Redesigning a nanobody against 7,8-dihydroneopterin aldolase

The target is bacterial 7,8-dihydroneopterin aldolase: MDKIIVKGLRVFAYHGVNAEEKRDGQHFIIDLTASVDLSAACASDSIDDTVSYAKIMKTAIRVMTEQSYDLLERVAQRVAEQIFQEYPAVVELEVLLMKPEAPIQAEFEYTAVSITRKRSDFD

The starting nanobody, with both chains numbered sequentially: QVQLQESGGGLVQAGGSLRLSCAASAANDDIAFFGWYRQAPGKERAAAAAAYGRYYNLAADSVKGRFTISRDNAKNTVYLQMNSLKPEDTAVYYCAARLRRDRSRRYWGQGTQVTVSS

This is the structural model for those sequences.
């Protein structure tokens, strides 16, 4: 199935279980891969026949910043829920939510959760 | 083990600009992340702008388009360019950093006062 991809979306937010995370915030990085049939837009060259990646990005940013959660799993689920609600043409979504500033005494690129959801998962 | 020194604060008229600097030293590690926070009178400290890697200008909504963060890795220094300043930007501005090999805590500078008069 065709895909719309957002890679490396950076959002500053206050998710986390630790008091310092809730107080001071940190960077998160989000990759989104939305499965959408793009055949109509490929033929018509019409923006009305596709799903806007700019709007998908705005929805993800809003979900990430409008409320704080303890777990990355919960945040990723909320992002998926809202994208399915707002963009009916999306049939599957992969969310990779990365936490490069995780407060751990170690050297690493990031810790992350990855979830895959189908529209049918929400019926 | 990390020392942060802010500079560049002061008094400026509304609509003006200031550039804050934060020089960092870390004896055993590199700085992975820099941030600028501000604390207005009677309020909690809040993030104003943050830098990650080579990225700039991850600013809070209230200052988006007016503040730009930049980094000079050779000097281990981060800057905050503040344009179109408003009286509500009046605050103590703090530099913060995390180390590349130990992200368990955030280190803070002493703060620099920014005052925007109408």
């Amino acid at each position: 199935m065709d895909k719309i991809i957002v890679k490396g979306l950076r959002v500053f937010a206050y998710h986390g279980v630790n008091a310092e995370e809730k107080r001071d915030g940190q960077h998160f990085i989000i990759d989104l891969t939305a499965s959408v049939d793009l055949s109509a837009a490929c033929a018509s060259d019409s923006i009305d026949d596709t799903v806007s990646y700019a709007k998908i990005m705005k929805t993800a940013i809003r979900v990430m910043t409008e409320q704080s959660y303890d777990l990355l799993e919960r945040v990723a689920q909320r992002v998926a829920e809202q994208i399915f609600q707002e963009y009916p043409a999306v049939v599957e979504l992969e969310v990779l939510l990365m936490k490069p500033e995780a407060p751990i005494q170690a050297e690493f690129e990031y810790t992350a959760v990855s979830i895959t959801r189908k529209r049918s998962d929400f019926d | 083990q990390v020392q942060l020194q802010e500079s560049g604060g002061g008094l400026v008229q509304a609509g003006g600009s200031l550039r804050l600097s934060c020089a960092a030293s870390a004896a055993n590690d590199d700085i992975a992340f820099f941030g600028w926070y501000r604390q207005a009178p009677g309020k909690e400290r809040a993030a104003a702008a943050a830098a990650y890697g080579r990225y700039y200008n991850l600013a809070a909504d209230s200052v988006k388009g007016r503040f730009t963060i930049s980094r000079d890795n050779a000097k281990n220094t981060v800057y905050l360019q503040m344009n179109s300043l408003k009286p509500e930007d009046t605050a103590v501005y703090y530099c913060a950093a995390r180390l590349r090999r130990d992200r368990s805590r955030r280190y803070w500078g002493q703060g620099t006062q920014v005052t925007v008069s109408s």

All structures and effects on binding here are computational predictions, not experimental measurements.

1. Ala50→Gly/Tyr52→Phe/Ser104→Asp may render the binder far less potent than its parent, the starting design. In the parent, Ala50 rests against target Phe12 and His27, Tyr52 against target Arg10, His27, Ile29 and Pro100, and Ser104 against target Gln105. The candidate drops a methyl and a hydroxyl and adds a charge, but yields no reliable pose to show which matters.

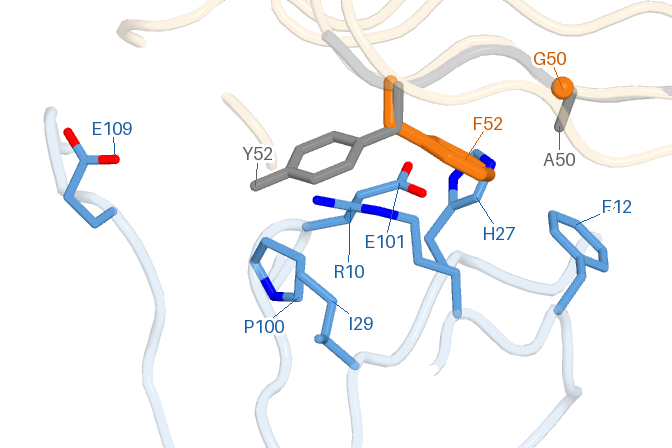
Tyr52→Phe and Ala50→Gly overlaid on the parent's pose near target Arg10, Phe12 and His27, with old side chains gray, new ones orange and target residues blue. Here and below, any dashes link polar atoms that lie close in one sampled model; the text counts only contacts that most of the models share.

2. In the Ser104→Gly variant, the predicted interaction is greatly weakened, and the model cannot settle on a pose. Glycine removes the side chain that meets target Gln105 and loosens the CDR3 backbone, either of which could be costly in this parent.

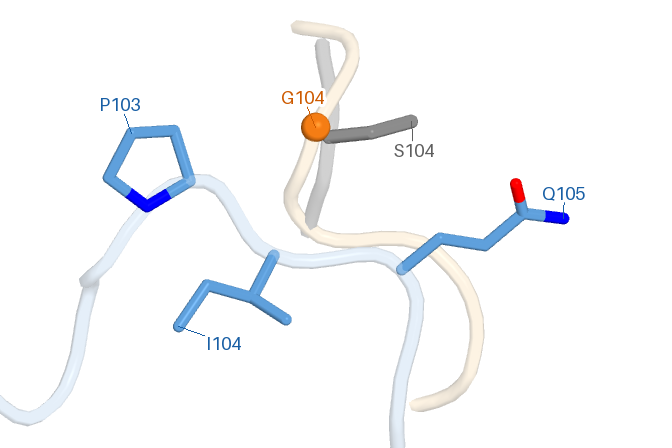
Ser104→Gly beside target Pro103, Ile104 and Gln105.

3. What Leu58→Ile/Asp102→Glu/Ser104→Asn produces is much weaker predicted binding. The parent's Leu58 touches target Arg10, while Asp102 and Ser104 both touch target Gln105. Two larger side chains might crowd that glutamine, though there is no dependable complex to check.

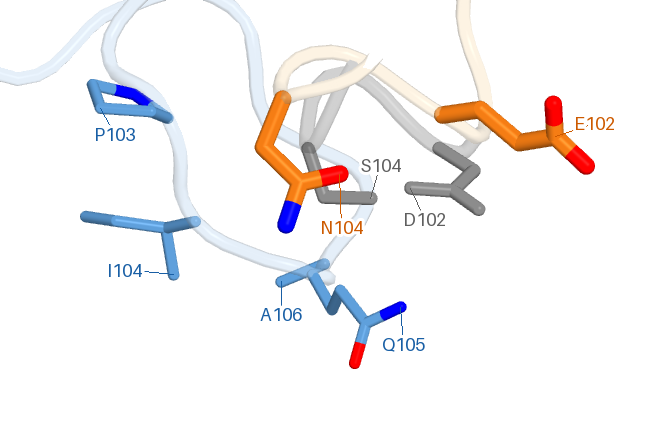
Ser104→Asn and Asp102→Glu near target Ile104, Gln105 and Ala106.

4. With Tyr52→Asp/Tyr55→Trp/Asp102→Leu, predicted affinity falls steeply. Binder position 52 loses the ring that lies across the target's strands, and position 102 turns hydrophobic beside polar target Gln105. Binder Tyr55 has no steady contact to lose. The candidate's placement is uncertain, and the effects cannot be separated.

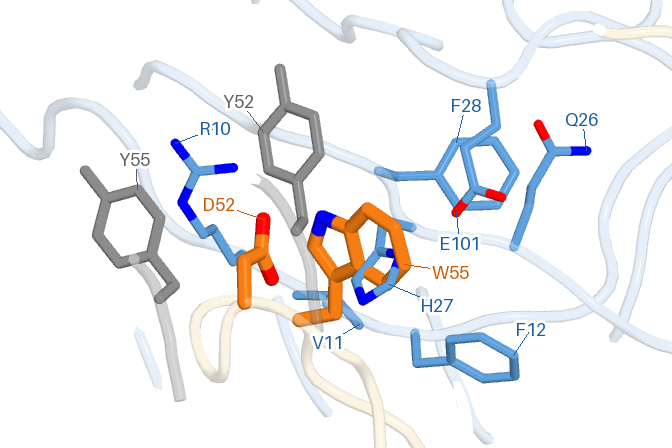
Tyr52→Asp and Tyr55→Trp overlaid on the parent's pose near target Arg10, Phe12 and His27.

5. For Arg100→His, the predicted verdict is a loss. The parent's Arg100 forms a salt bridge with target Glu107. Histidine is shorter and mostly neutral, so it probably cannot keep that pairing, although no clear pose emerges.

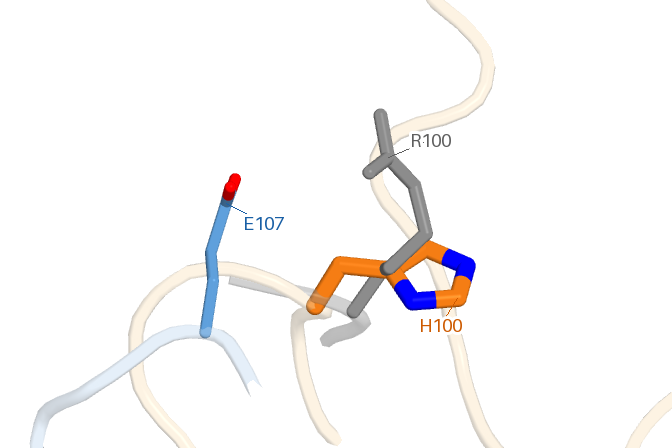
Arg100→His with target Glu107.

6. Asp102→Ser may leave the binder far less potent, and the model cannot place it reliably. Serine is still polar, but perhaps too short to meet target Gln105 or support the binder's loop as aspartate does.

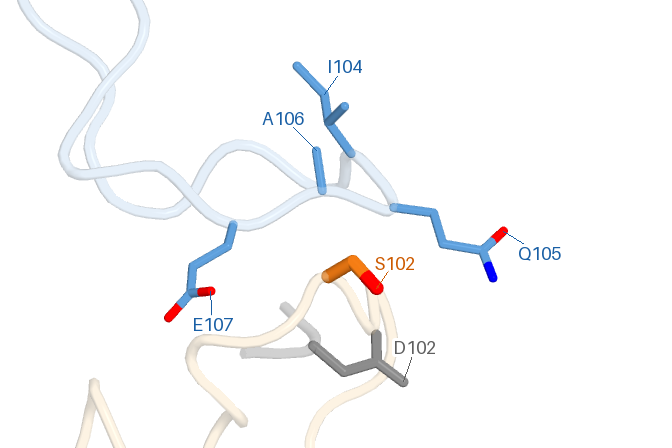
Asp102→Ser near target Gln105, Ala106 and Glu107.

7. In the Tyr52→Trp/Tyr55→Gly/Ser104→Gly variant, the modelled interaction is much weakened, with no trustworthy pose. Tryptophan brings a bulkier ring to the binder position facing target His27 and Pro100. But Ser104→Gly is very costly alone in this parent, so we learn little about the other two mutations.

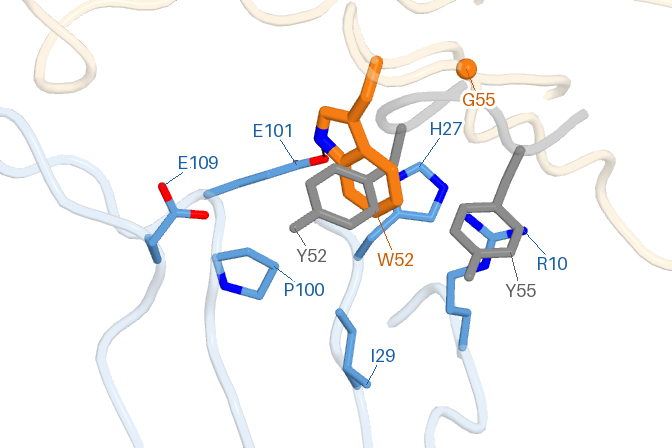
Tyr52→Trp and Tyr55→Gly near target Arg10, His27 and Pro100.

8. Tyr55→Ile/Leu58→Phe/Arg106→Asp produces far weaker predicted binding. The parent's Arg106 forms salt bridges with target Asp24 and Glu101 and a hydrogen bond to the backbone of target Gly25. An aspartate between two acids should be repelled, making it the chief suspect, though it is not tested alone and the pose is unresolved.

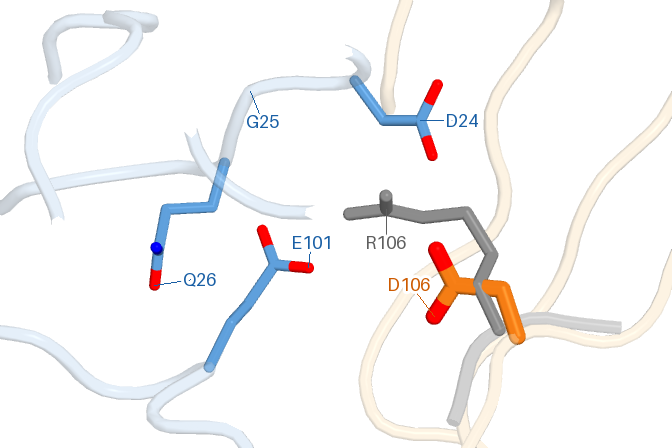
Arg106→Asp overlaid on the parent's pose near target Asp24, Gly25 and Glu101.

9. With Leu58→Tyr/Arg98→Lys/Asp102→Asn, predicted affinity rises. Binder position 58 moves from target Arg10 to Phe12, pairing two aromatic side chains, and binder Tyr56 gains contact with target His27. Lys98 replaces arginine's salt bridge to target Glu101 with a hydrogen bond to that residue's backbone. Asn102 still touches target Gln105, keeping aspartate's shape while shedding a negative charge near an acidic loop. No single mutation can take the credit, and all three pass into the new parent.

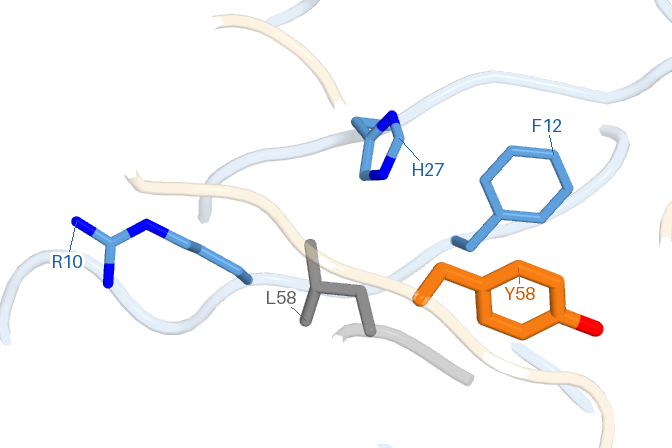
Leu58→Tyr near target Arg10, Phe12 and His27.

10. For Tyr58→Glu, the predicted verdict is about neutral. Glu58 leaves target Phe12 and only grazes Arg10, and binder Tyr56 loses target His27. Possibly compensating, the binder gains backbone hydrogen bonds from Ala50 to target His27 and from Arg101 to target Ala106, plus contact between Arg100 and target Glu107. The ring at 58 looks dispensable, but the parent keeps it.

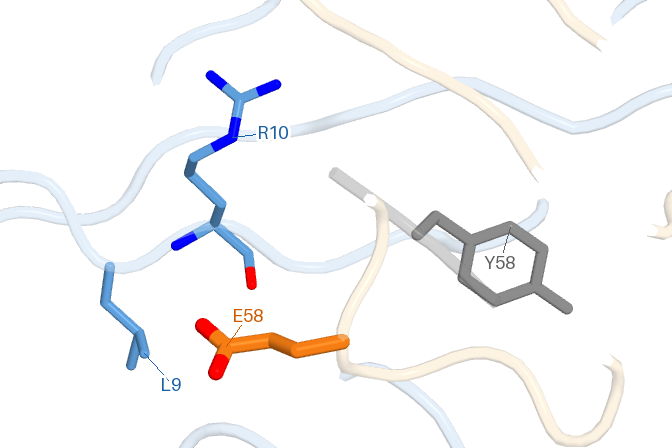
Tyr58→Glu near target Leu9 and Arg10, with the parent overlaid on the new pose.

11. Arg103→Lys may make the binder more potent. Both side chains lie against target Glu101 and Phe108, and both residues hydrogen bond to the backbone of target Pro100, Ile104 and Phe108. These unchanged contacts do not explain the gain, though the slimmer lysine might fit the loop more comfortably. This candidate becomes the parent.

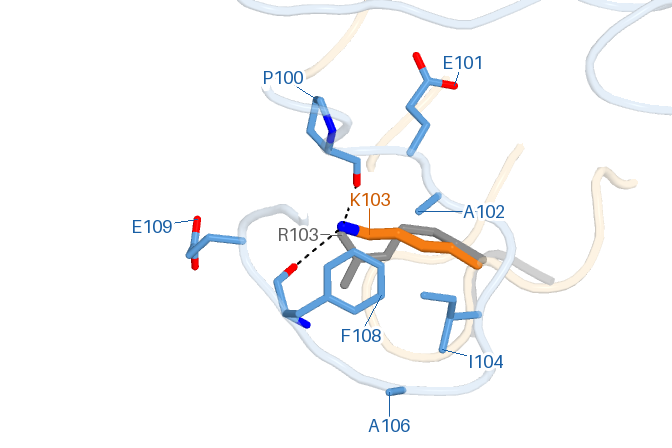
Arg103→Lys among target Pro100, Glu101, Ile104 and Phe108.

12. In the Ala32→Tyr/Ser104→Gly/Arg105→Lys variant, the predicted interaction is greatly weakened. Binder positions 32 and 105 make no steady contact before or after. Gly104 keeps the backbone hydrogen bond to target Ile104 but loses serine's packing against Ile104 and Gln105. Binder Arg106 also loses both salt bridges, and Lys103 its contact with target Glu101. New salt bridges from binder Arg45 to target Asp24 and binder Lys98 to target Glu101 apparently cannot compensate.

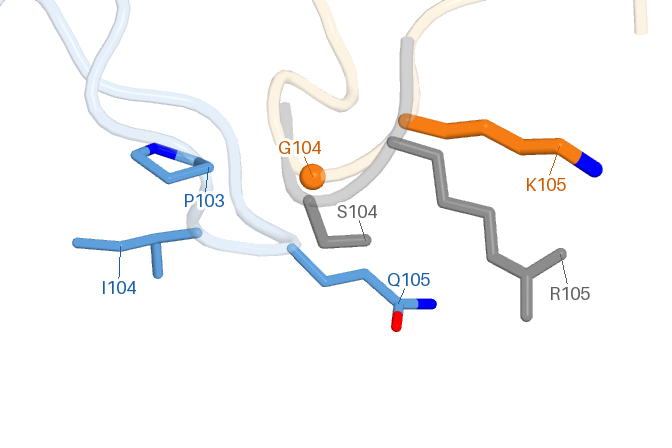
Ser104→Gly and Arg105→Lys near target Pro103, Ile104 and Gln105.

13. What Ser104→Gly produces alone in this parent is weaker predicted binding. Again the backbone bond survives while the packing against target Ile104 and Gln105 goes. Gains elsewhere, including binder Arg45's salt bridge to target Asp24, fall short. Serine seems useful while the loop sits this way.

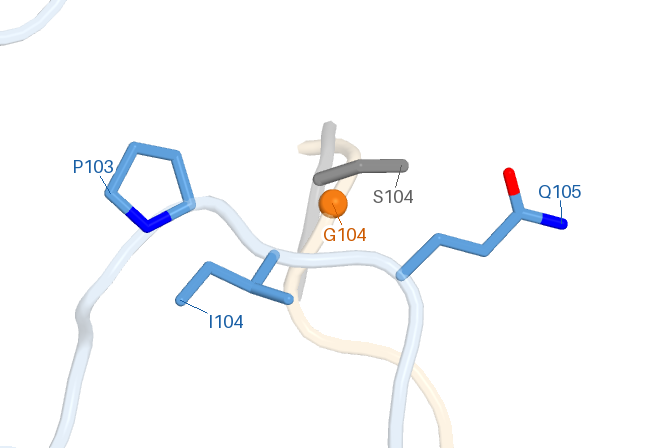
Ser104→Gly next to target Pro103, Ile104 and Gln105.

14. With Phe34→Met/Arg54→Gly/Ser104→Gly, predicted affinity falls. Binder positions 34 and 54 have no steady target contact in either form, and Gly104 gives up the same packing as before. Binder Arg101 gains contact with target Glu107, but the result resembles that of the glycine alone.

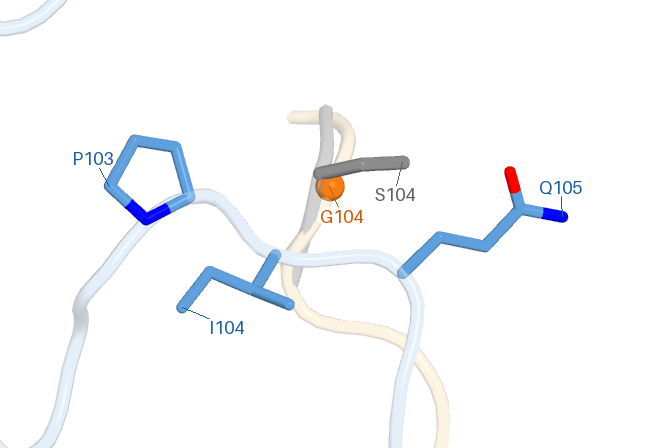
Ser104→Gly with target Pro103, Ile104 and Gln105.

15. For Ala32→Tyr/Gly53→Asp/Ser104→Gly, the predicted verdict is a gain. Two previously idle binder positions join the interface: Tyr32 settles against target His27 and Glu101, and Asp53 forms a salt bridge with target Arg10. Gly104 now only skims the target's loop. Binder Tyr52 trades contact with target Pro100 for hydrogen bonds to Glu101 and the His27 backbone, and binder Arg45 pairs with target Asp24. Binder Phe33 loses its contact with target Glu101, and Lys98 its bond to that backbone. Since Tyr32 and Gly104 also appear in candidate 12, Asp53 may anchor a shifted arrangement that suits them, but it is never tested alone. All three are kept.

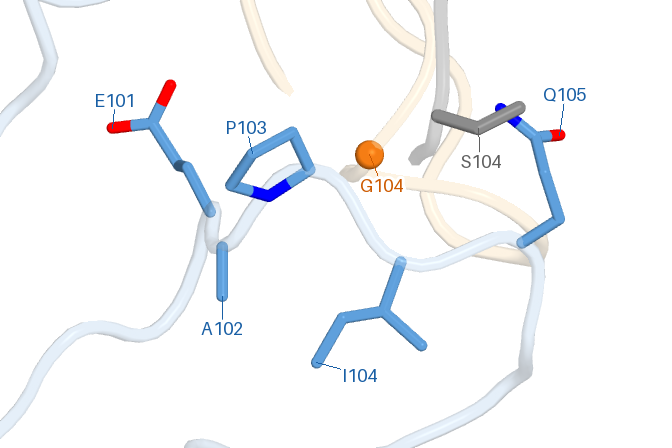
Ser104→Gly alongside the target loop from Glu101 to Gln105.

Candidate 15 is the best design overall, with a confidently modelled interface and much stronger predicted binding than the start. It carries Ala32→Tyr/Gly53→Asp/Leu58→Tyr/Arg98→Lys/Asp102→Asn/Arg103→Lys/Ser104→Gly.

Its sequence is: QVQLQESGGGLVQAGGSLRLSCAASAANDDIYFFGWYRQAPGKERAAAAAAYDRYYNYAADSVKGRFTISRDNAKNTVYLQMNSLKPEDTAVYYCAAKLRRNKGRRYWGQGTQVTVSS

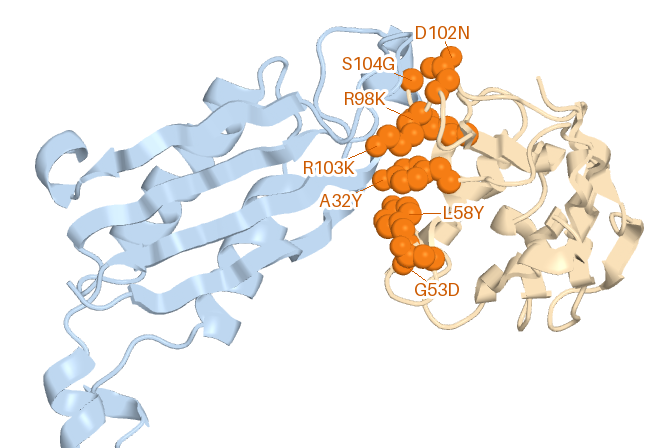
The final complex, with the target pale blue, the binder pale orange and side chains that differ from the start as orange spheres.

Against this target, the predictions favor aromatic side chains over the strands and complementary charges around them. Binder Tyr32, Tyr52 and Tyr56 gather around target His27, Tyr52 and the more replaceable Tyr58 cover target Phe12, and Asp53 meets target Arg10. Positive residues suit the target's acids: binder Lys98 pairs with Glu101, while Arg45 and Arg106 pair with Asp24, which binder Tyr37 and Trp108 also touch. In CDR3, the predictions prefer lysine at 103, bonding to the target's loop backbone, and support asparagine at 102 beside target Gln105.

They argue against histidine at binder position 100, serine at 102 and, less certainly, an acid at 106 or replacing Tyr52. Glycine at 104 is best avoided alone, as it appears in a predicted gain only together with both Tyr32 and Asp53.